The target is the HicB protein from bacteria.

Target sequence (the stretch modelled, possibly one domain): MKHKGYEAVIKYSDEDETFIGEVINTSDILVFDGETVDEVRISFVSVVNEYLEDCEKEGKKPQKPFSGKFMTRINPALHQNIFVKARKTGVSLNKFVEKALEEKLSA

Starting design, an antibody Fv, with heavy-chain residues marked H: and light-chain residues L:, each chain numbered straight through from 1: VH: QVQLVQSGAEVKKPGSSVKVSCKSSGGEFYLAIVSWVRQAPGQGLDWMGGIVVRNGKTAYAQKFQGRVTISADIFSNTAYMELNSLTSEDTAVYFCARSFATYRDLRMRVWGQGTTVTVSS VL: QSALTQPPAVSGTPGQRVTISCSGSDSNIGYGHVNWYQQFPGTAPKLLIYSNNFRRSVVPDRFSGSKSGTSASLAISGLQSEDEAEYYCAALDDSLKAYVFGGGTQLTVL

This is the structural model for those sequences.
């Protein structure tokens, strides 16, 4: 479920007798609920719009959805070594780094 | 069949404190906002404050600011409300309630059974 | 004195339609979502209507909610004796930074 670049996952809670949604691609806490699919969709759109509206009113910068782009700074020798190794294995540096990060999260 | 189970009734003296617990026996406690609402005998509902369980952020009604502390323990799925400097005007039933809406709303889908606190000398 | 004003009592006979009003301001009803709660004596409140007009699935369809500007209304059609209870509107108030309940309305079924 997507709205204005924000992405949510939905699950049903037997205990609360409602669908519960959570926006997963931002560091801000955006949670919503509803008892039907239509209500959940309306609630998701509302919570994102209200979040953005309140941020603007308070002069706060909304947390943008994660783009997959970020800057990092590493030891120059390490940079050279991963560049060479990526080329030797036939993958881009970006793909090499992404795989390494995936492996670290799984460990 | 979802329940918020609160601690038992308490009798307190003026000037003392009370701490009421609210244990969630299911549901999505980590995603929840837990509120505390009191009702004096024959009176309406009075929101005291609440906590966003995930990050511990609290908000309190101005009437209770400085006397109430709300906390949550994600490991025991329990929220707490502590009210200090009790007077006879604090005699009431205290409810906890659970919400999942994070903006411009605080709809309380699930309520505890209530805890009677009596303040008398 | 609540920021949300309800009539203290409303009555009706079985089968009638009754309405319970809730008056607020731009900082509460005009800002966010209105919820309605039902409370029987000696029990915890129960959520009936949320987000202005969404009805809980366990609530009979003769209950409905509406909102216009800074006012809201709970309507009960086909009134039944088991509807006799206290009813509260509630909303988040951005000015107070607090959730606010109305003073409550006792519904009597004659």
């Amino acid at each position: 479920m997507k709205h204005k670049g924000y992405e949510a996952v939905i699950k049903y809670s037997d205990e609360d007798e409602t669908f519960i949604g959570e926006v997963i691609n931002t560091s801000d806490i955006l949670v919503f609920d509803g008892e039907t699919v239509d209500e959940v969709r309306i609630s998701f759109v509302s919570v994102v719009n209200e979040y953005l509206e309140d941020c603007e009113k308070e002069g706060k910068k909304p947390q943008k959805p994660f783009s997959g782009k970020f800057m990092t700074r590493i030891n120059p020798a390490l940079h050279q070594n991963i560049f060479v190794k990526a080329r030797k294995t036939g993958v881009s540096l970006n793909k090499f780094v992404e795989k390494a990060l995936e492996e670290k999260l799984s460990a | 069949q979802v329940q918020l189970v609160q601690s038992g009734a308490e009798v307190k003296k003026p000037g003392s404190s009370v701490k009421v617990s609210c244990k969630s026996s299911g549901g999505e406690f980590y995603l929840a906002i837990v509120s505390w609402v009191r009702q004096a005998p024959g009176q309406g509902l009075d929101w005291m404050g609440g906590i966003v369980v995930r990050n511990g952020k609290t908000a309190y009604a101005q009437k209770f600011q400085g006397r109430v502390t709300i906390s949550a323990d994600i490991f025991s799925n329990t929220a707490y409300m502590e009210l200090n400097s009790l007077t006879s005007e604090d005699t009431a039933v205290y409810f906890c309630a659970r919400s999942f809406a994070t903006y411009r709303d605080l709809r309380m889908r699930v309520w505890g059974q209530g805890t009677t606190v009596t303040v008398s000398s | 004195q609540s920021a949300l004003t309800q009539p203290p009592a409303v009555s009706g006979t079985p089968g009638q339609r009754v309405t319970i009003s809730c008056s607020g301001s731009d900082s509460n009803i005009g800002y966010g979502h209105v919820n309605w709660y039902q409370q029987f004596p000696g029990t915890a409140p129960k959520l009936l209507i949320y987000s202005n007009n969404f009805r809980r699935s366990v609530v009979p369809d003769r209950f409905s909610g509406s909102k216009s500007g800074t006012s809201a209304s709970l309507a009960i059609s086909g009134l039944q004796s088991e509807d006799e209870a206290e009813y509260y509107c509630a909303a988040l108030d951005d000015s107070l930074k607090a959730y606010v309940f109305g003073g409550g309305t006792q519904l009597t079924v004659l």

Every structure, contact and binding result described here is the output of a computer model, and none has been measured.

What happens when two light-chain loops change together, through the swap L:Y31W/L:R56Y in CDR-L1 and CDR-L2? Predicted affinity is lower, so the starting design remains the best design so far. There, L:Y31 hydrogen-bonds to the target's D54, and L:R56 forms salt bridges with the target's E17 and E35. After the swap, L:W31 only grazes D54 and K57, while L:Y56 still packs against E35 but has no charge to offer the two acids. That missing charge is probably part of the cost, though the two changes can't be separated.

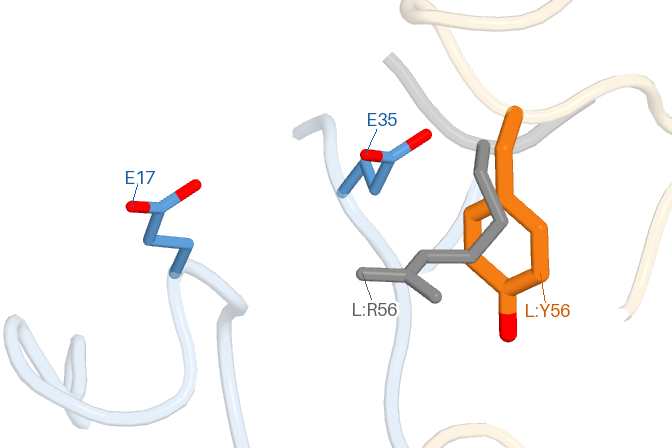
L:R56Y near the target's E17 and E35, with the old side chain gray, the new one orange and target residues blue. The close-ups each come from a single predicted structure, whose polar contacts are dashed; a bond that most other predictions lack is treated as absent in the text.

Now turn to CDR-H3: what does H:T102I/H:R109Y do? This step is predicted to impair binding, and the best design so far stays put. H:T102 starts with hydrogen bonds to the target's V31 from both its backbone and its side chain; H:I102 keeps only the packing. H:R109 gives up salt bridges with the target's D33 and E35, and H:Y109 hydrogen-bonds to D16 instead. The loss of polar and charged partners may explain the drop, but the pair hides which change matters.

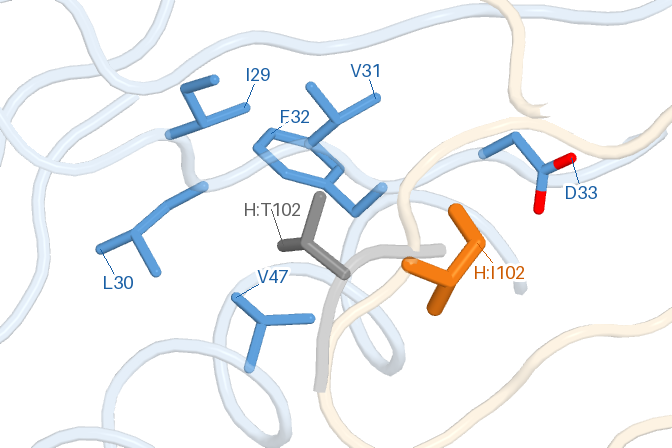
H:T102I in CDR-H3, beside the target's V31 and its neighbors L30 and V47.

Can residues that don't touch the target matter? Take H:A32L in CDR-H1 with H:T58A in CDR-H2. Predicted affinity is about the same, and nothing is carried forward. Neither position has a steady target contact before or after, which fits the flat result. Elsewhere the model shifts a little: H:T102 loses its hydrogen bonds to the target's V31, while H:V2 gains a backbone-to-backbone one with E15.

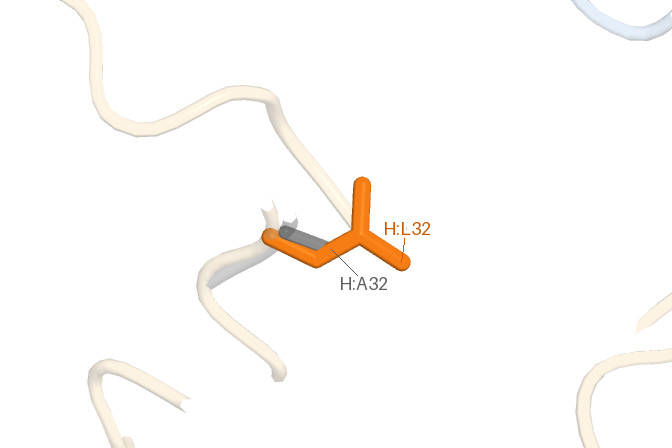
H:A32L in CDR-H1, where no target residue is close enough to be drawn.

How much do the large side chains of CDR-H3 contribute? The swap H:F100L/H:R109A trims two of them, and predicted affinity barely moves; the best design so far is unchanged. H:L100 still packs on the target's I20 and D33 but lets go of D16, and H:A109 loses the salt bridges with D33 and E35 altogether. The contacts don't explain why so much can go at so little cost. They do warn against blaming the second step's drop on the loss of H:R109 alone.

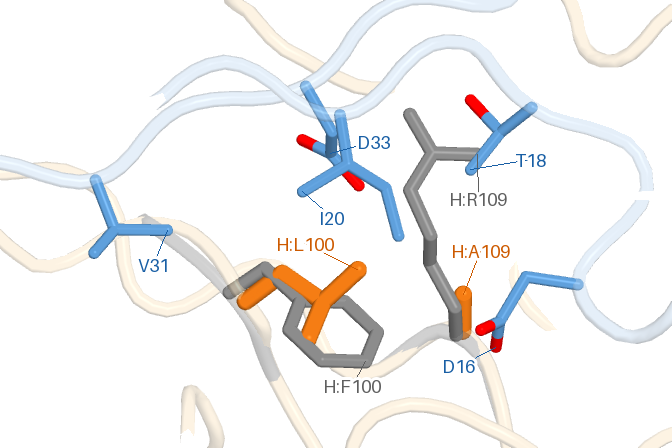
H:F100L and H:R109A in CDR-H3, near the target's D16, I20 and D33.

And if H:F100 grows instead? Here H:F100W is joined by H:G27N in CDR-H1. The outcome is level again, so the best design so far holds its place. H:W100 packs on the same three target residues as before, D16, I20 and D33, and adds a hydrogen bond to D16. H:G27 has only fleeting contacts to lose, and H:N27 makes no steady ones. One aromatic ring replacing another plausibly suits this mixed greasy and acidic spot equally well.

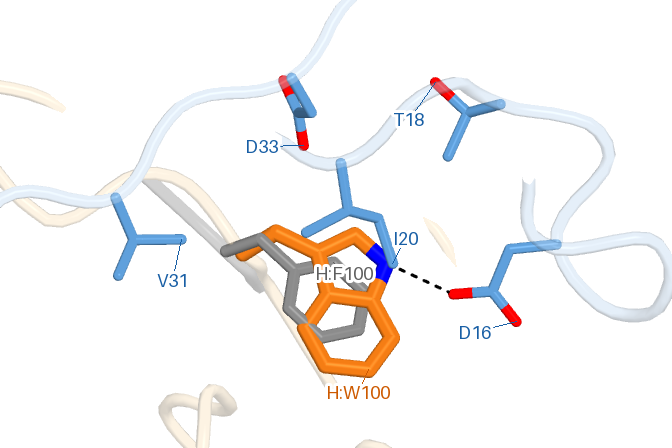
H:F100W in CDR-H3, surrounded by the target's D16, I20 and D33.

What about the light chain's L:S57T in CDR-L2, paired with L:D94L in CDR-L3? Predicted affinity is essentially unchanged, and the swap is not kept. L:T57 holds both hydrogen bonds that L:S57 makes to the target's E35, one from the backbone and one from the side chain, as expected when the hydroxyl is retained. L:L94 gives up a salt bridge with the target's K57, with no visible penalty in this pairing.

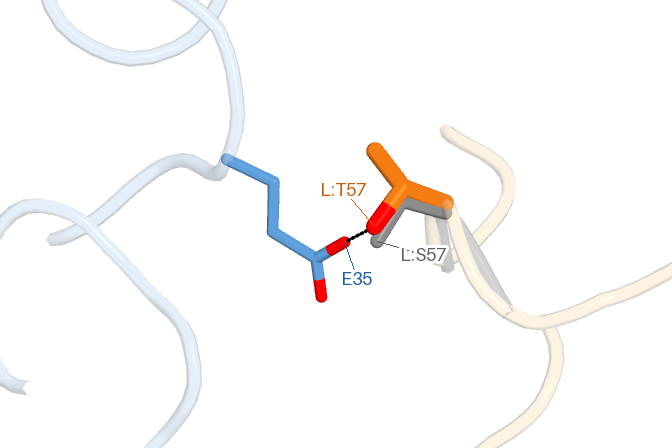
L:S57T in CDR-L2, facing the target's E35.

Does CDR-H3 need a side chain at position 102 at all? Try H:T102G, together with H:R54N in CDR-H2. The model sees no real difference, and the best design so far stands. H:G102 keeps the backbone-to-backbone hydrogen bond with the target's V31 but loses the side chain's contribution. H:N54 still packs on I29, though its salt bridge with the target's E22 is gone. The surviving backbone bond may help to keep the result level.

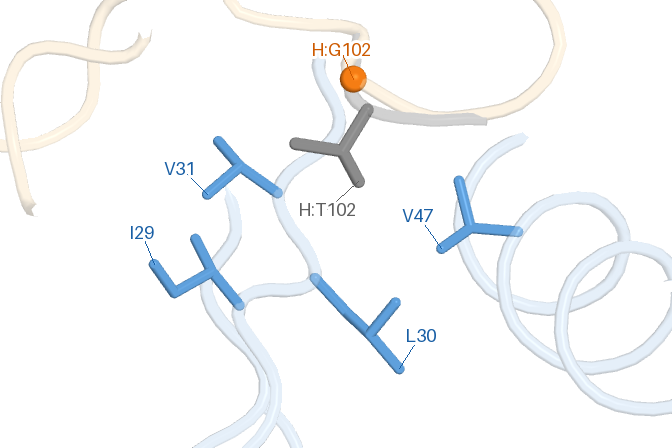
H:T102G in CDR-H3, next to the target's I29, L30 and V31.

How does the interface take the loss of a charge on each chain, with H:R98L in CDR-H3 and L:D94T in CDR-L3? Predicted affinity stays where it was, and so does the best design so far. H:R98 had a salt bridge with the target's D16, and L:D94 had one with K57; neither replacement makes a steady contact. New contacts by H:V2 with E15 and D16 may compensate, but that is only a possibility. This is the second time L:D94 is lost without a predicted cost.

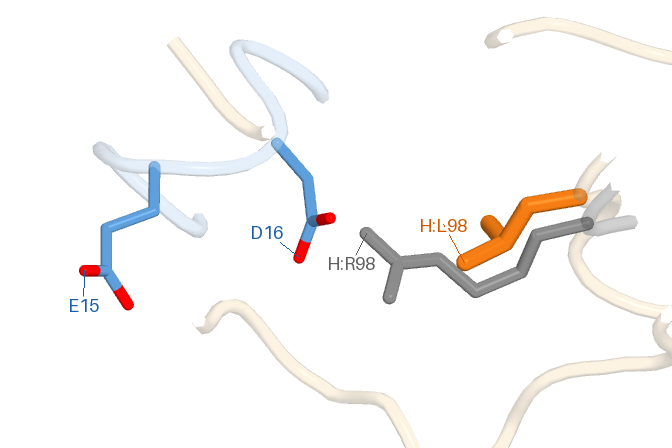
H:R98L in CDR-H3, near the target's E15 and D16.

Suppose position 102 receives a polar amide, as H:T102N, while H:L106G changes the same loop? The prediction comes out even, and the design is not updated. H:N102 swaps the bonds to the target's V31 for a side-chain hydrogen bond to the backbone of I29. H:L106 has no steady contact before or after. One polar link replacing others is a reasonable account of the balance.

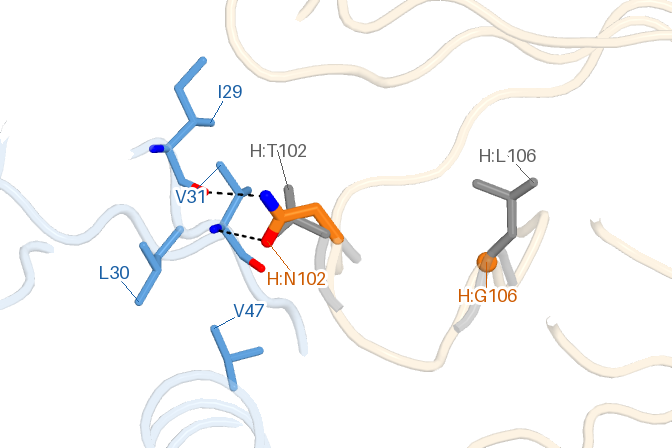
H:T102N and H:L106G in CDR-H3, near the target's I29, L30 and V31.

What if an aromatic loses its hydroxyl while another gives way to a positive charge? That is H:Y103F in CDR-H3 with L:Y50R, a framework position beside CDR-L2. Predicted affinity is about equal, so the earlier design is retained. H:F103 loses its packing on the target's L30, V47 and Y51. L:R50 trades hydrogen bonds for salt bridges with the target's E35 and E39. Positive charge suits those acids and may offset the loss, though the pairing leaves that open.

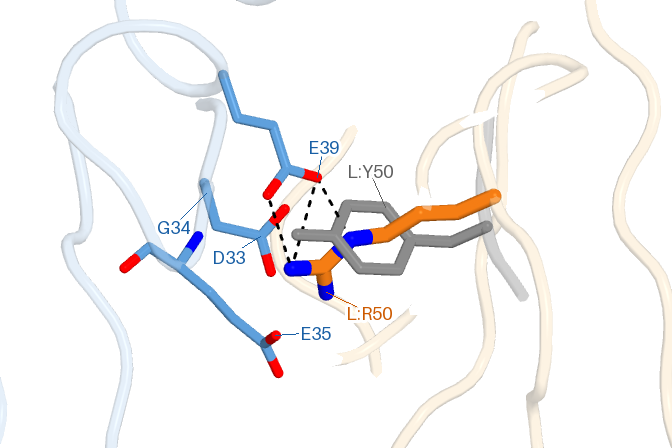
L:Y50R in the light-chain framework, beside the target's E35 and E39.

Do more contacts always help? Consider H:R54F in CDR-H2 with L:R55Y in CDR-L2. Predicted affinity is lower, and the best design so far remains. Yet L:Y55 gains packing on the target's E39, I42 and S43, plus side-chain hydrogen bonds to the backbone of I42 and S43. H:F54 keeps its hold on I29 but loses the salt bridge with E22. H:R54N lost that bridge too, without a drop, so its absence alone is a poor explanation; removing positive charge near acidic E35 and E39 may contribute.

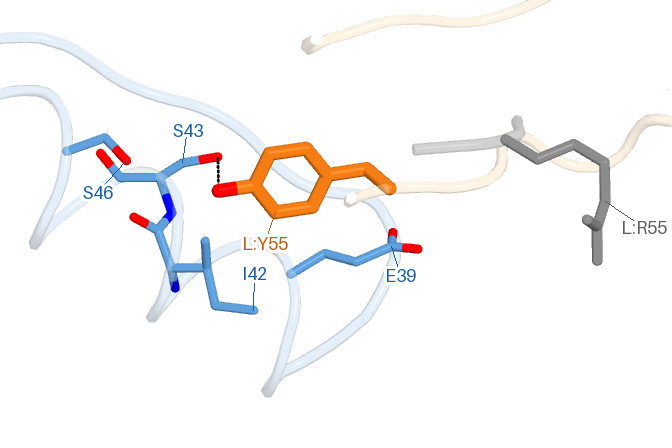
L:R55Y in CDR-L2, near the target's E39, I42 and S43.

Can one CDR-H3 residue take up a charge that another gives away? H:Y103R adds one as H:R107T removes one. Binding is predicted to be much as before, and the swap is dropped. H:R103 still packs on the target's V47 and Y51 and gains a salt bridge with D54, while H:T107 loses the one with D33. A charge gained against a charge lost fits a level result.

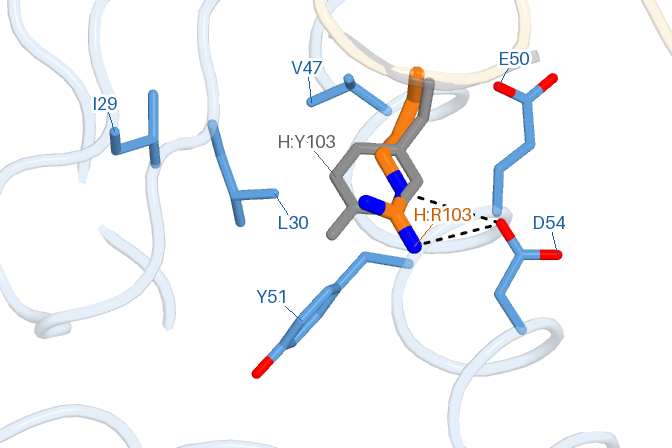
H:Y103R in CDR-H3, among the target's V47, Y51 and D54.

What do smaller side chains do at H:E28D in CDR-H1 and L:F54L in CDR-L2? Not much: predicted affinity is roughly equal, and the best design so far continues. H:D28 keeps the salt bridge with the target's K11 but no longer packs on I20. L:L54 still packs on E39 but not on I42. The key charge and some greasy surface remain, which probably limits the effect.

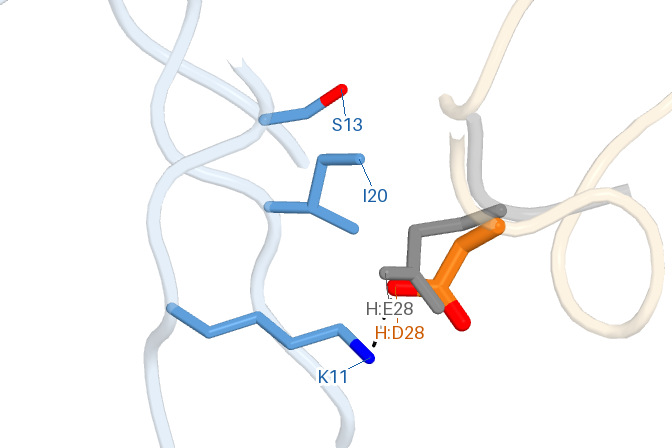
H:E28D in CDR-H1, near the target's K11 and I20.

Return to L:S57, now as L:S57K, with L:L92F in CDR-L3: how does this pair fare? It is predicted to improve binding, and both changes enter the best design so far. L:K57 keeps the backbone hydrogen bond to the target's E35, packs on that residue, and adds a side-chain hydrogen bond to its backbone. Position L:92 has no steady target contact either way. A long, positive side chain beside acidic E35 is a plausible reason, but L:L92F can't be ruled out as a contributor.

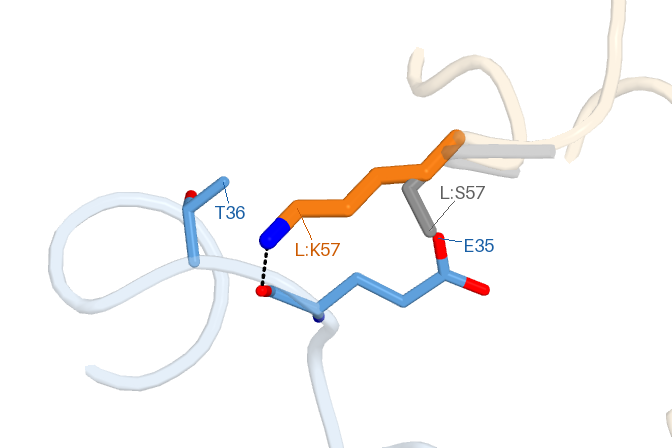
L:S57K in CDR-L2, near the target's E35 and T36.

On this new background, what follows from H:T102N and L:Y31K together? Predicted affinity is higher, so both are carried forward. The contacts don't explain it. H:102 only skims the target's V31 and V47 before and after. L:K31 loses the tyrosine's hydrogen bond to D54 and sits near the target's K57, a like charge that would normally be unfavorable. H:F100 does gain packing on T18 and V31.

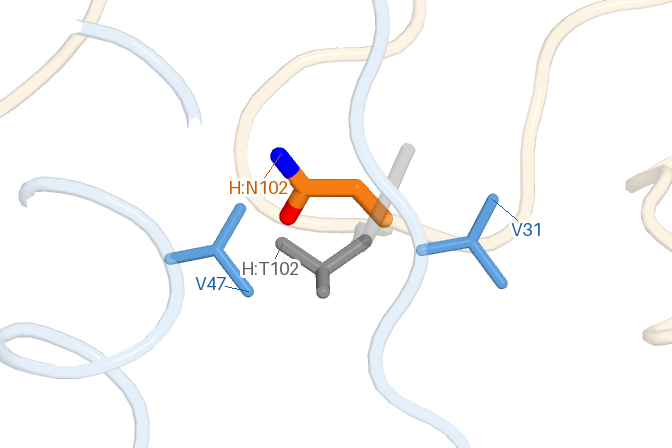
H:T102N in CDR-H3, near the target's V31 and V47.

Is any positive charge good enough in CDR-H3? H:R107K/H:R109K keeps the charge and changes its shape. The swap is predicted to impair binding, and the best design so far is untouched. H:K107 retains its salt bridge with the target's D33 but loses a hydrogen bond to S43. H:K109 keeps E35 but loses D33. Lysine has fewer hydrogen-bonding groups than arginine, which may be why it serves less well here.

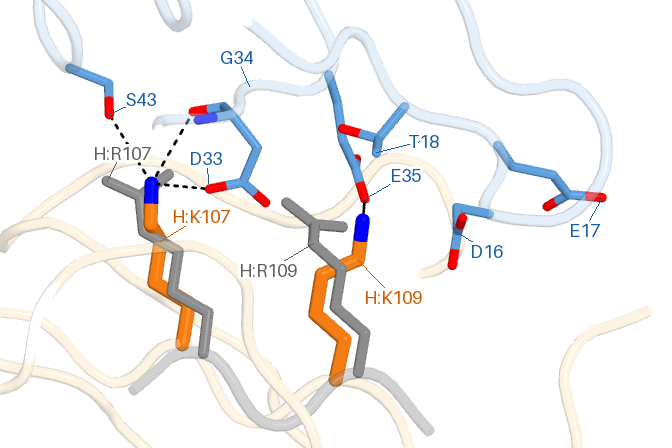
H:R109K and H:R107K in CDR-H3, near the target's D33, E35 and S43.

And what if H:A32L comes back, this time with L:F92L, which restores the starting residue? Predicted affinity is higher, and the pair becomes the best design so far. Neither position touches the target, so any influence must be indirect. H:A101 gains a backbone-to-backbone hydrogen bond with the target's V31, and H:Y103 packs on D54, while H:E28 lets go of K11 and I20. H:A32L was neutral beside H:T58A, so background or partner matters.

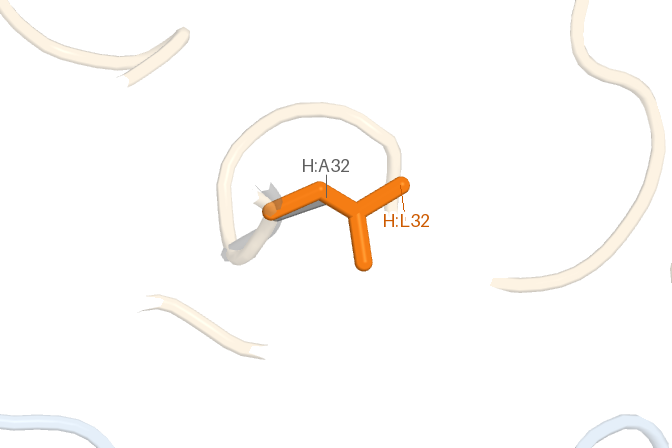
H:A32L in CDR-H1, with no target residue near enough to be drawn.

The steps end there, with that last design the overall best. It differs from the start by H:A32L, H:T102N, L:Y31K and L:S57K, and its predicted affinity is far higher.

Final design, VH and VL: VH: QVQLVQSGAEVKKPGSSVKVSCKSSGGEFYLLIVSWVRQAPGQGLDWMGGIVVRNGKTAYAQKFQGRVTISADIFSNTAYMELNSLTSEDTAVYFCARSFANYRDLRMRVWGQGTTVTVSS VL: QSALTQPPAVSGTPGQRVTISCSGSDSNIGKGHVNWYQQFPGTAPKLLIYSNNFRRKVVPDRFSGSKSGTSASLAISGLQSEDEAEYYCAALDDSLKAYVFGGGTQLTVL

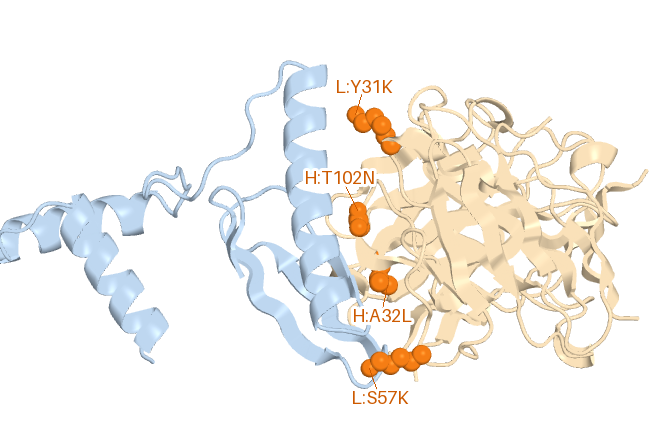
The whole final complex, with the target pale blue, the binder pale orange and the side chains that differ from the start as orange spheres.

So what does this target want from a binder? The predictions favor positive side chains facing its acidic patches. In CDR-L2, L:R56 pairs with E35, and lysine at L:57 looks promising, where threonine merely holds level. In CDR-H3, H:R107 and H:R109 face D33 and E35; keep them as arginines rather than lysines, with the caution that each was also removed in a level pair. At H:100, a greasy side chain suits the ground between I20 and D33, and leucine, phenylalanine and tryptophan all seem acceptable. At H:102, asparagine is a fair choice and isoleucine a doubtful one, since it was tried only alongside H:R109Y. L:D94 appears open to change. Be wary of trading L:R55 or L:R56 for tyrosine, even when new contacts appear, and don't ignore residues away from the interface, such as H:32. Most swaps came in pairs, so these are leanings to test one at a time.